Designing a minibinder against an Actinoplanes flavin reductase

The binder covers a mostly helical surface of a flavin reductase from Actinoplanes, where nonpolar side chains surround a shallow patch of glycine and alanine, with charged residues at the rim. The 93-residue minibinder meets it with its first two helices. All structures and outcomes here come from computer prediction, and none has been measured at the bench.

Target sequence: MCTEFSSPGDVMLVGEHFYLRPSWSCQGCGEPWPCARARADLMAQYRPERISLAIYLGAVLADALHDGLGTSCPEALYHRMLGWIRP

Starting binder: MSRNRRRREREEDILLSFVDSIAALIAELEGSESESSKRIAKVLLELLEEIAEFFEEEIEEADDEEDREYLEAQKKLIEIAKRALEKFIKANQ

Folding the sequences together gives this model.
Amino acid sequence: MCTEFSSPGDVMLVGEHFYLRPSWSCQGCGEPWPCARARADLMAQYRPERISLAIYLGAVLADALHDGLGTSCPEALYHRMLGWIRP
Amino acid sequence: MSRNRRRREREEDILLSFVDSIAALIAELEGSESESSKRIAKVLLELLEEIAEFFEEEIEEADDEEDREYLEAQKKLIEIAKRALEKFIKANQ
């Protein structure tokens, strides 16, 4: 993934493995975001800043819930967005 | 170290934005007394608890008193957000 992150209007045009809204699918591979590559990129980008990563993904979780994603099973969405950041 | 000050200012801005996003979501949940809203509120509380645990781990590992004080101040923002969410959950029992 390119490290280029900018305004929300650029989100669809940057990075191979960034999320699409409102589907929250990975732009690059079509898997539910964060895909395996997105997870690796995020860990590399935020190392060693675990708090910053957790906050970022928490904000992502809030945005996804606001979009209506996972509202029938928010526990699964939480695990999807954040359950992978601890070994 | 002083070089980390700029990163900390960025982290503080991110944290405040996150807390604002949580508050906005809580406000939307107040308009709904559905089982889904209760489950979302509990997931948000679990999220805040996880973030607080990360802060506690960093506080335990901090060798610099200034770093520790910074982390404790940031954790207080998370605790404030947790209390607000707990009040929402309690009020919707």
């Amino acid at each position: 993934m390119c490290t280029e992150f900018s305004s929300p209007g650029d989100v669809m045009l940057v990075g191979e493995h960034f999320y699409l809204r409102p589907s929250w699918s990975c732009q690059g591979c079509g898997e539910p975001w964060p895909c395996a590559r997105a997870r690796a990129d995020l860990m590399a980008q935020y190392r060693p800043e675990r708090i910053s990563l957790a906050i970022y993904l928490g904000a992502v979780l809030a945005d996804a819930l606001h979009d209506g994603l996972g509202t029938s099973c928010p526990e699964a969405l939480y695990h999807r967005m954040l359950g992978w950041i601890r070994p | 170290m002083s070089r980390n000050r700029r990163r900390r200012e960025r982290e503080e801005d991110i944290l405040l934005s996150f807390v604002d996003s949580i508050a906005a979501l809580i406000a939307e949940l107040e308009g709904s007394e559905s089982e889904s809203s209760k489950r979302i509120a509990k997931v948000l509380l679990e999220l805040l608890e996880e973030i607080a645990e990360f802060f506690e781990e960093e506080i335990e590992e901090a060798d610099d008193e200034e770093d520790r004080e910074y982390l404790e101040a940031q954790k207080k923002l998370i605790e404030i957000a947790k209390r607000a969410l707990e009040k929402f959950i309690k009020a919707n029992q």

Each variant is built on and compared with the reference, the best design so far. Mutations are always in the binder.

1. What happens with arginine in place of Glu11, tyrosine in place of Arg39 and leucine in place of Ile51? Result: The predicted effect is strongly negative, and the binder cannot be placed reliably. In the reference, Arg39 hydrogen-bonds to the backbone of target Ser72 and pairs with target Glu75. Tyrosine cannot form that salt bridge, though any of the mutations could be responsible.

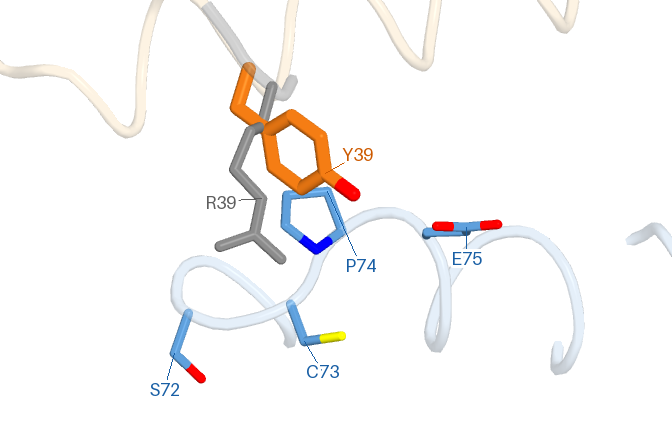
Tyrosine (orange) in place of Arg39 (gray), with target Ser72, Pro74 and Glu75 in blue. These views use one predicted model apiece and draw its polar contacts as dashes; a bond that most other predictions lack is treated as absent in the text.

2. How does the binder fare with lysine in place of Ile40, tyrosine in place of Leu47 and glutamine in place of Leu71? Result: It ranks far lower. Lys40 and Tyr47 keep their predecessors' partners and add hydrogen bonds to target Thr71 and the target Ala54 backbone, respectively; position 71 is peripheral. Polar groups may cost more to bury here than those bonds repay.

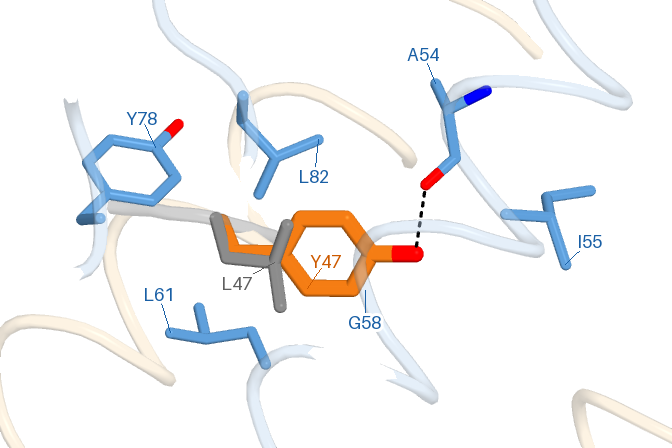
Tyrosine in place of Leu47, with target Ala54, Gly58, Tyr78 and Leu82.

3. What about methionine in place of Phe54, in the second helix? Result: The ranking is essentially unchanged. The ring lies against target Arg50, Ala54, Ile85 and Arg86, whereas methionine meets target Ile51 and Ala54. A flexible nonpolar chain apparently serves about as well.

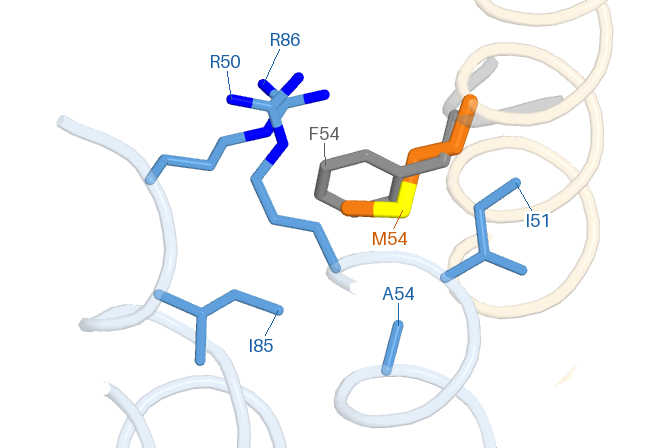
Methionine in place of Phe54, with target Arg50, Ile51, Ala54, Ile85 and Arg86.

4. Does valine in place of Arg7, early in the first helix, matter? Result: The predicted effect is neutral. Arg7 has no lasting partner, while valine touches target Glu49, a contact at the rim that seems worth little. The starting design remains the reference.

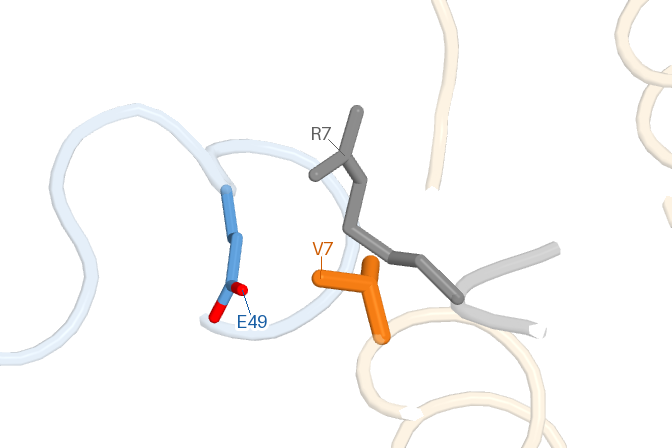
Valine in place of Arg7, with target Glu49.

5. What follows from glutamate in place of Ile40, tryptophan in place of Ile51 and glutamine in place of Glu53? Result: A large predicted loss, with no dependable binding arrangement. Binder Ile40 normally sits among target Leu65, Thr71 and Pro74, and binder Ile51 against target Ala54 and Ile55. Charge at the first site or bulk at the second could spoil the fit.

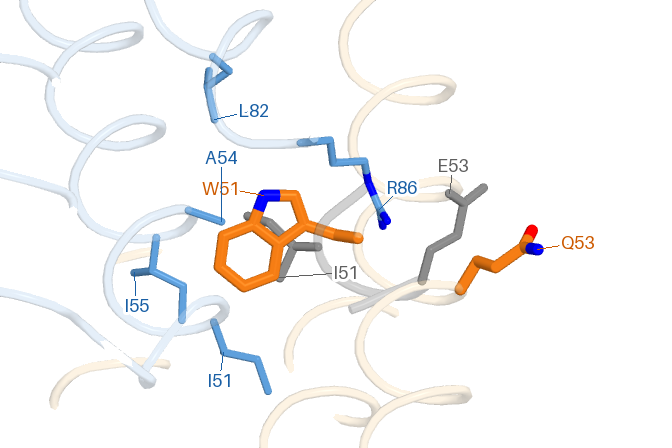
Tryptophan in place of Ile51 and glutamine in place of Glu53, overlaid on the reference pose, with target Ala54, Ile55 and Arg86.

6. What does tryptophan in place of Phe55 do? Result: It is expected to hurt. The larger ring keeps target Ile51 and reaches target Ile55, but binder Glu57 loses its salt bridge to target Arg50. The extra bulk may nudge this end of the second helix.

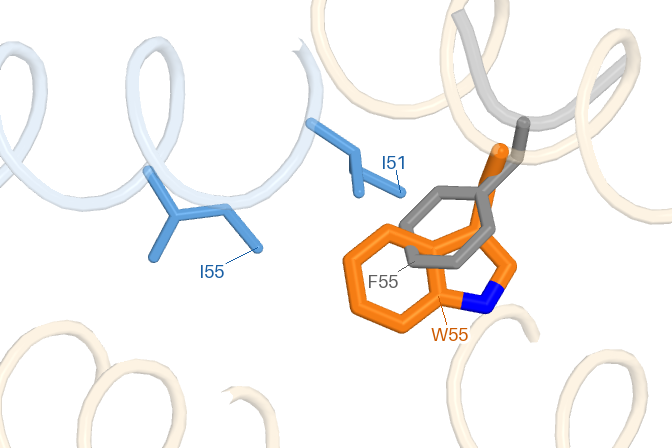
Tryptophan in place of Phe55, with target Ile51 and Ile55.

7. And proline in place of Leu47, midway along that helix? Result: This is expected to reduce affinity sharply. Leucine spans target Gly58, Tyr78 and Leu82; proline no longer reaches Gly58, and binder Phe54 loses most of its partners. Proline lacks a backbone amide hydrogen and probably distorts the helix as well.

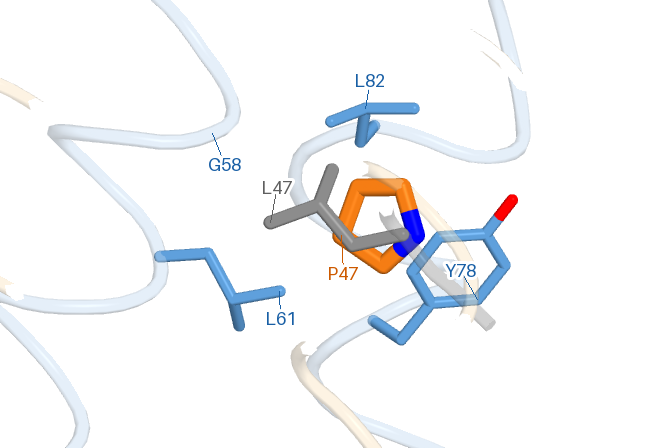
Proline in place of Leu47, with target Gly58, Tyr78 and Leu82.

8. How does tryptophan in place of Leu47 compare? Result: The variant ranks far below the reference. Tryptophan keeps leucine's partners and adds target Ala54 and Ile55, yet binder Phe54 and Glu57 both let go of target Arg86. The ring may be too big to let the helix settle.

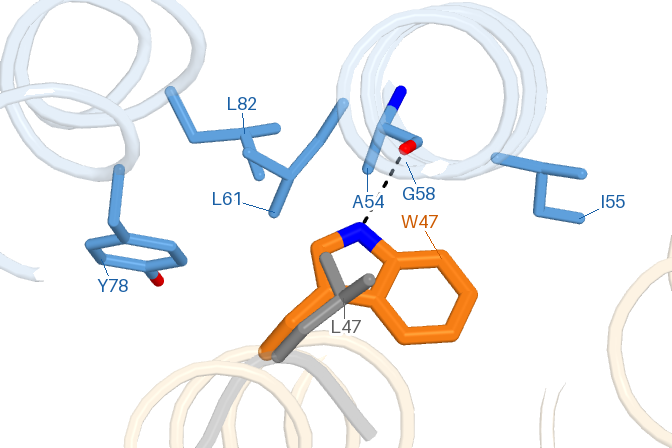
Tryptophan in place of Leu47, with target Ala54, Ile55, Gly58, Tyr78 and Leu82.

9. What of aspartate in place of Leu47? Result: The predicted loss is large, and the model finds no convincing placement. A carboxylate would face the nonpolar patch that leucine covers. Taken together, the variants at 47 suggest a need for a medium-sized, nonpolar side chain that suits a helix.

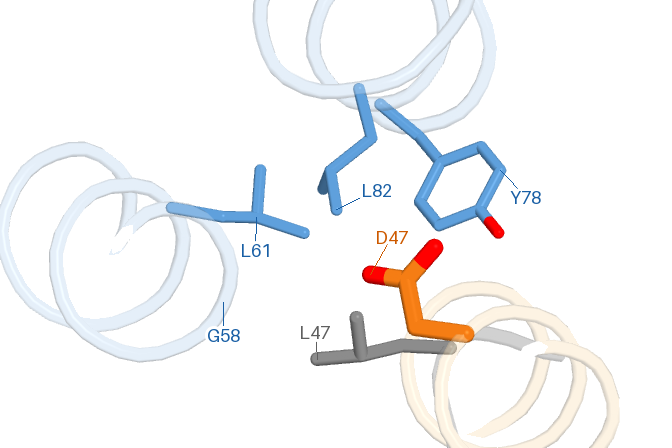
Aspartate in place of Leu47, overlaid on the reference pose, with target Gly58, Tyr78 and Leu82.

10. What comes of threonine in place of Arg39, phenylalanine in place of Ile51 and serine in place of Phe54? Result: They are expected to hurt badly, and the binder docks differently. Thr39 touches target Glu75 without a salt bridge, Ser54 has no stable partner, and Phe51 moves toward target Arg50, Ile51 and Ile85. Both ends of the helix plausibly lose their footing.

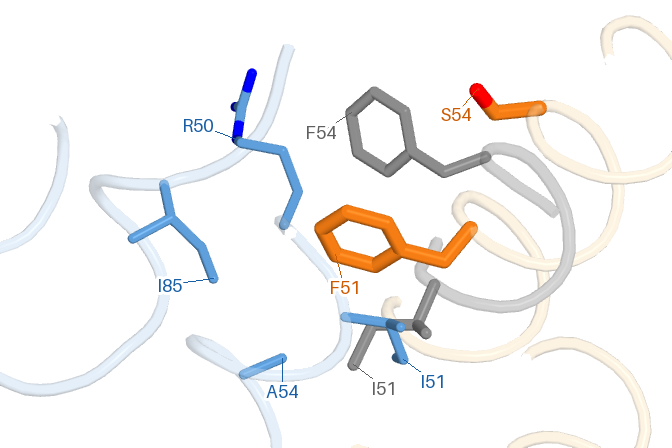
Phenylalanine in place of Ile51 and serine in place of Phe54, with the old binder overlaid on the new pose, beside target Arg50, Ile51 and Ile85.

11. What is the effect of tyrosine in place of Phe54? Result: The predicted effect is negative. Tyrosine keeps all of phenylalanine's partners and adds a hydrogen bond to target Arg86, so the contacts do not explain the drop. Since methionine is tolerated, the site may prefer a wholly nonpolar residue.

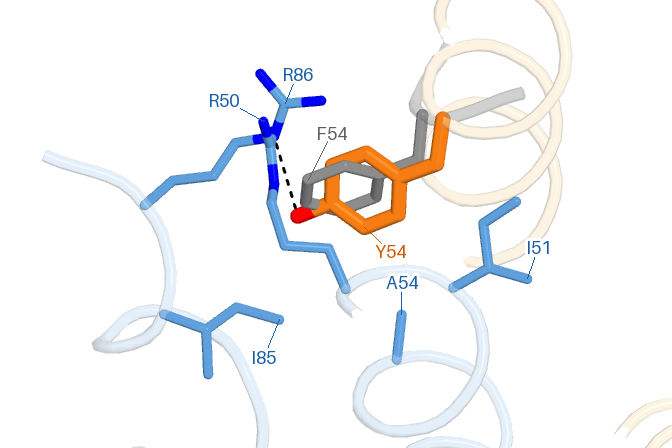
Tyrosine in place of Phe54, with target Arg50, Ala54, Ile85 and Arg86.

12. What happens with leucine in place of Phe18, in the first helix? Result: It is expected to help, and this variant becomes the reference. Phenylalanine covers target Ile55, Gly58 and Ala59, leucine only Gly58. However, binder Glu11 now meets target Ile51, binder Leu25 reaches target His66, and binder Glu50 hydrogen-bonds to target Tyr78. The smaller side chain may let both helices seat better.

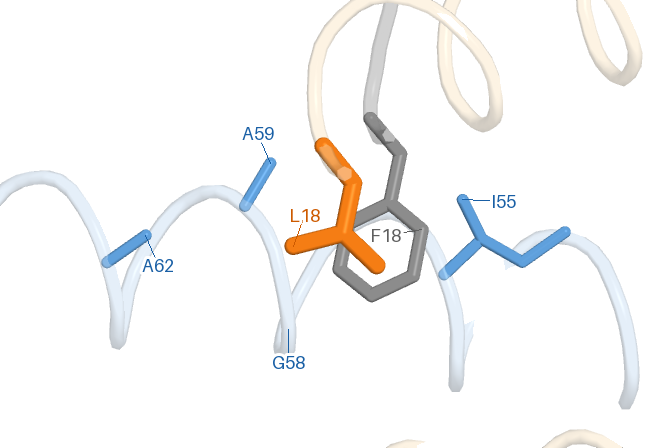
Leucine in place of Phe18, with target Ile55, Gly58 and Ala59.

13. How about glutamine in place of Leu15, isoleucine in place of Leu18 and threonine in place of Glu53? Result: The variant ranks much lower. Ile18 touches target Ile55 and Gly58, but Gln15 only grazes the Ile55 that leucine covered, and Thr53 gives up a salt bridge to target Arg86. Either loss could contribute, as could the branching of isoleucine.

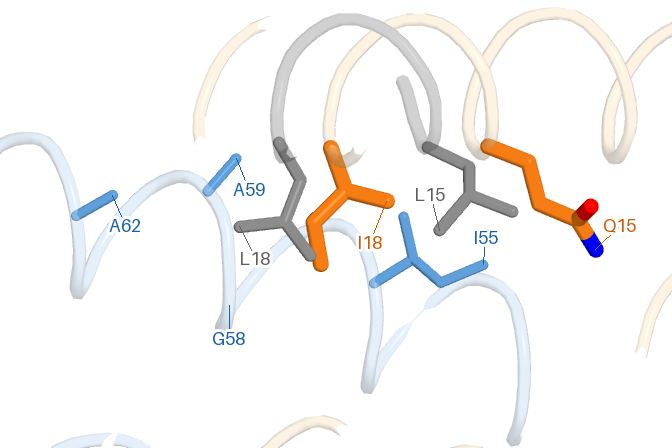
Isoleucine in place of Leu18 and glutamine in place of Leu15, with target Ile55 and Gly58.

14. And lysine in place of Leu15, alanine in place of Val43 and arginine in place of Glu53? Result: A steep predicted loss, leaving the binder's position uncertain. In the reference pose, Lys15 would bring charge to target Ile55, Ala43 would fill less space beside target Pro74 and Tyr78, and Arg53 could repel target Arg86. These effects cannot be separated.

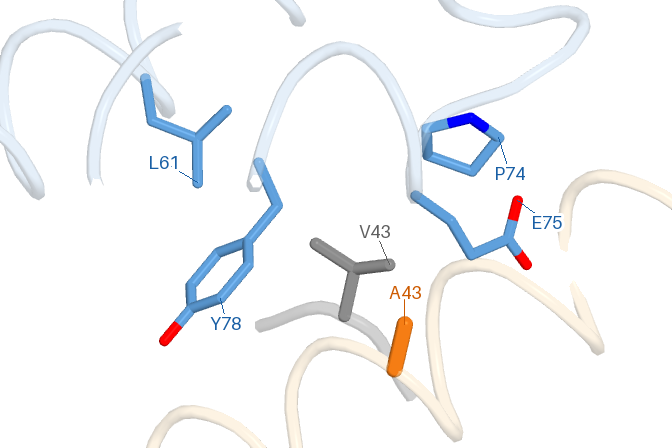
Alanine in place of Val43, overlaid on the reference pose, with target Pro74, Glu75 and Tyr78.

15. What do lysine in place of Glu11, isoleucine in place of Val43 and alanine in place of Glu53 bring? Result: Together they are expected to reduce affinity. Ile43 adds target Leu61 to valine's partners, but Lys11 drops the hydrogen bond to target Ser52 and Ala53 cannot pair with target Arg86. The extra packing may not offset those losses.

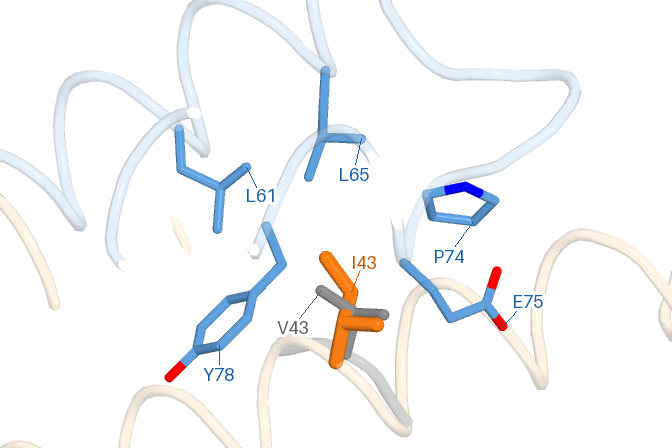
Isoleucine in place of Val43, with target Leu61, Pro74, Glu75 and Tyr78.

16. What changes with serine in place of Ile22, leucine in place of Ile26 and methionine in place of Phe54? Result: The ranking holds about level, and the reference stays. Positions 22 and 26 have little or no target contact before or after. Met54 again rests on target Ile51 and Ala54, consistent with its neutral showing alone.

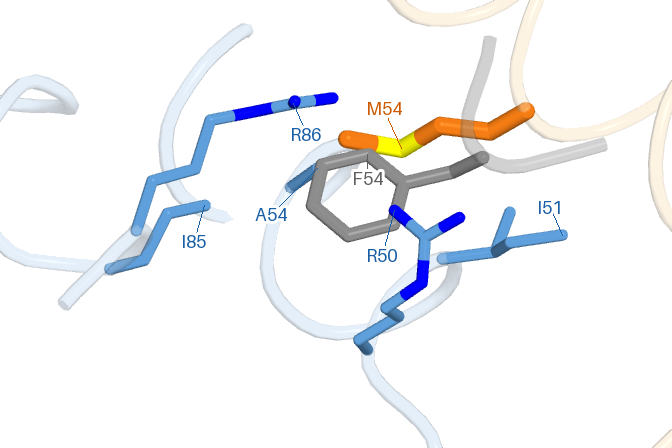
Methionine in place of Phe54, with target Arg50, Ile51, Ala54, Ile85 and Arg86.

17. What about alanine in place of Arg7, methionine in place of Glu11 and arginine in place of Ser17? Result: A predicted gain, and all three mutations enter the reference. Ala7 largely withdraws from target Glu49, while Met11 keeps target Ile51 but gives up the bond to target Ser52. Where serine had no steady partner, Arg17 hydrogen-bonds to target Tyr19, lies over Ala59 and forms a salt bridge with Asp63. That network is a plausible cause, although no variant isolates it.

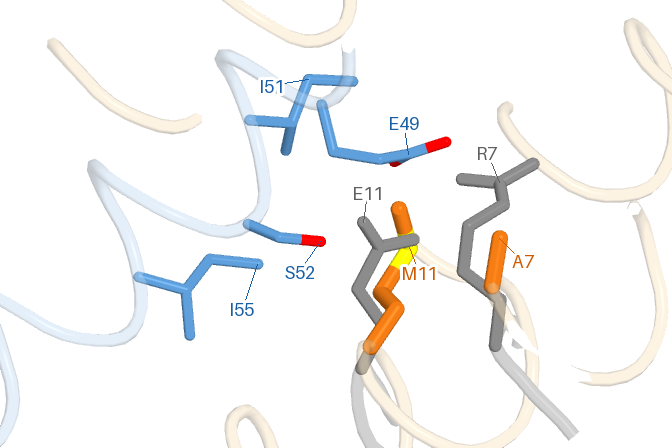
Methionine in place of Glu11 and alanine in place of Arg7, with target Glu49, Ile51 and Ser52.

18. What does asparagine in place of Glu57 do? Result: It ranks lower. Glutamate forms salt bridges with target Arg50 and Arg86, whereas the shorter, neutral asparagine engages neither. This basic edge appears to reward a negative charge.

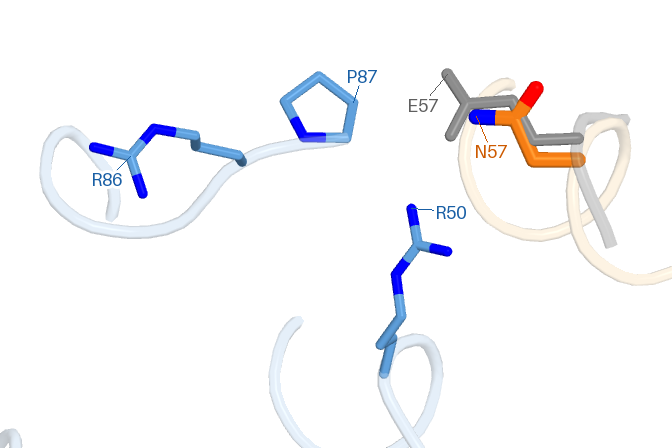
Asparagine in place of Glu57, with target Arg50 and Arg86.

The best design is variant 17, carrying Ala7, Met11, Arg17 and Leu18. It ranks far above the start, and its interface is predicted with confidence.

Final binder: MSRNRRARERMEDILLRLVDSIAALIAELEGSESESSKRIAKVLLELLEEIAEFFEEEIEEADDEEDREYLEAQKKLIEIAKRALEKFIKANQ

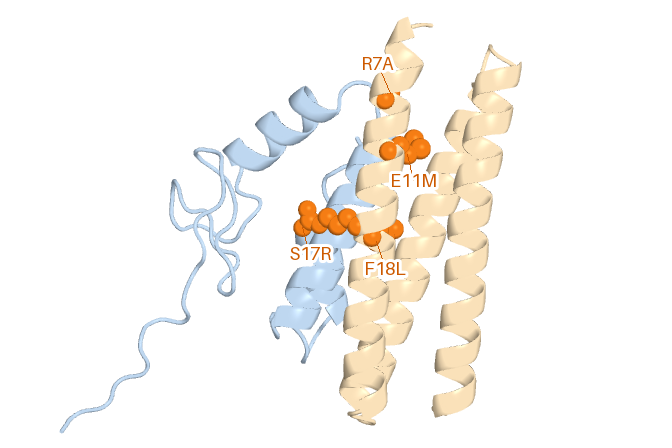
The final complex, with the target pale blue, the binder pale orange and side chains that differ from the start as orange spheres.

What does this target want from a binder? At the center, the predictions favor medium-sized nonpolar side chains: binder Leu47 over target Gly58, Tyr78 and Leu82, and leucine over phenylalanine at binder position 18. Binder Ile14, Leu15, Leu25, Ile40, Val43 and Ile51 extend this nonpolar face, although none is tested alone. Binder position 54 accepts phenylalanine or methionine.

At the rim, the predictions favor complementary charge, most clearly binder Glu57 facing target Arg50 and Arg86. Binder Arg17 beside target Asp63 and binder Arg39 beside target Glu75 fit the same pattern, on evidence from combined mutations only.

They argue against proline, aspartate or large rings at binder position 47, tyrosine at 54, tryptophan at 55, and neutralizing Glu57. Added contacts often accompany a lower rank here, so fit appears to count for more than bulk.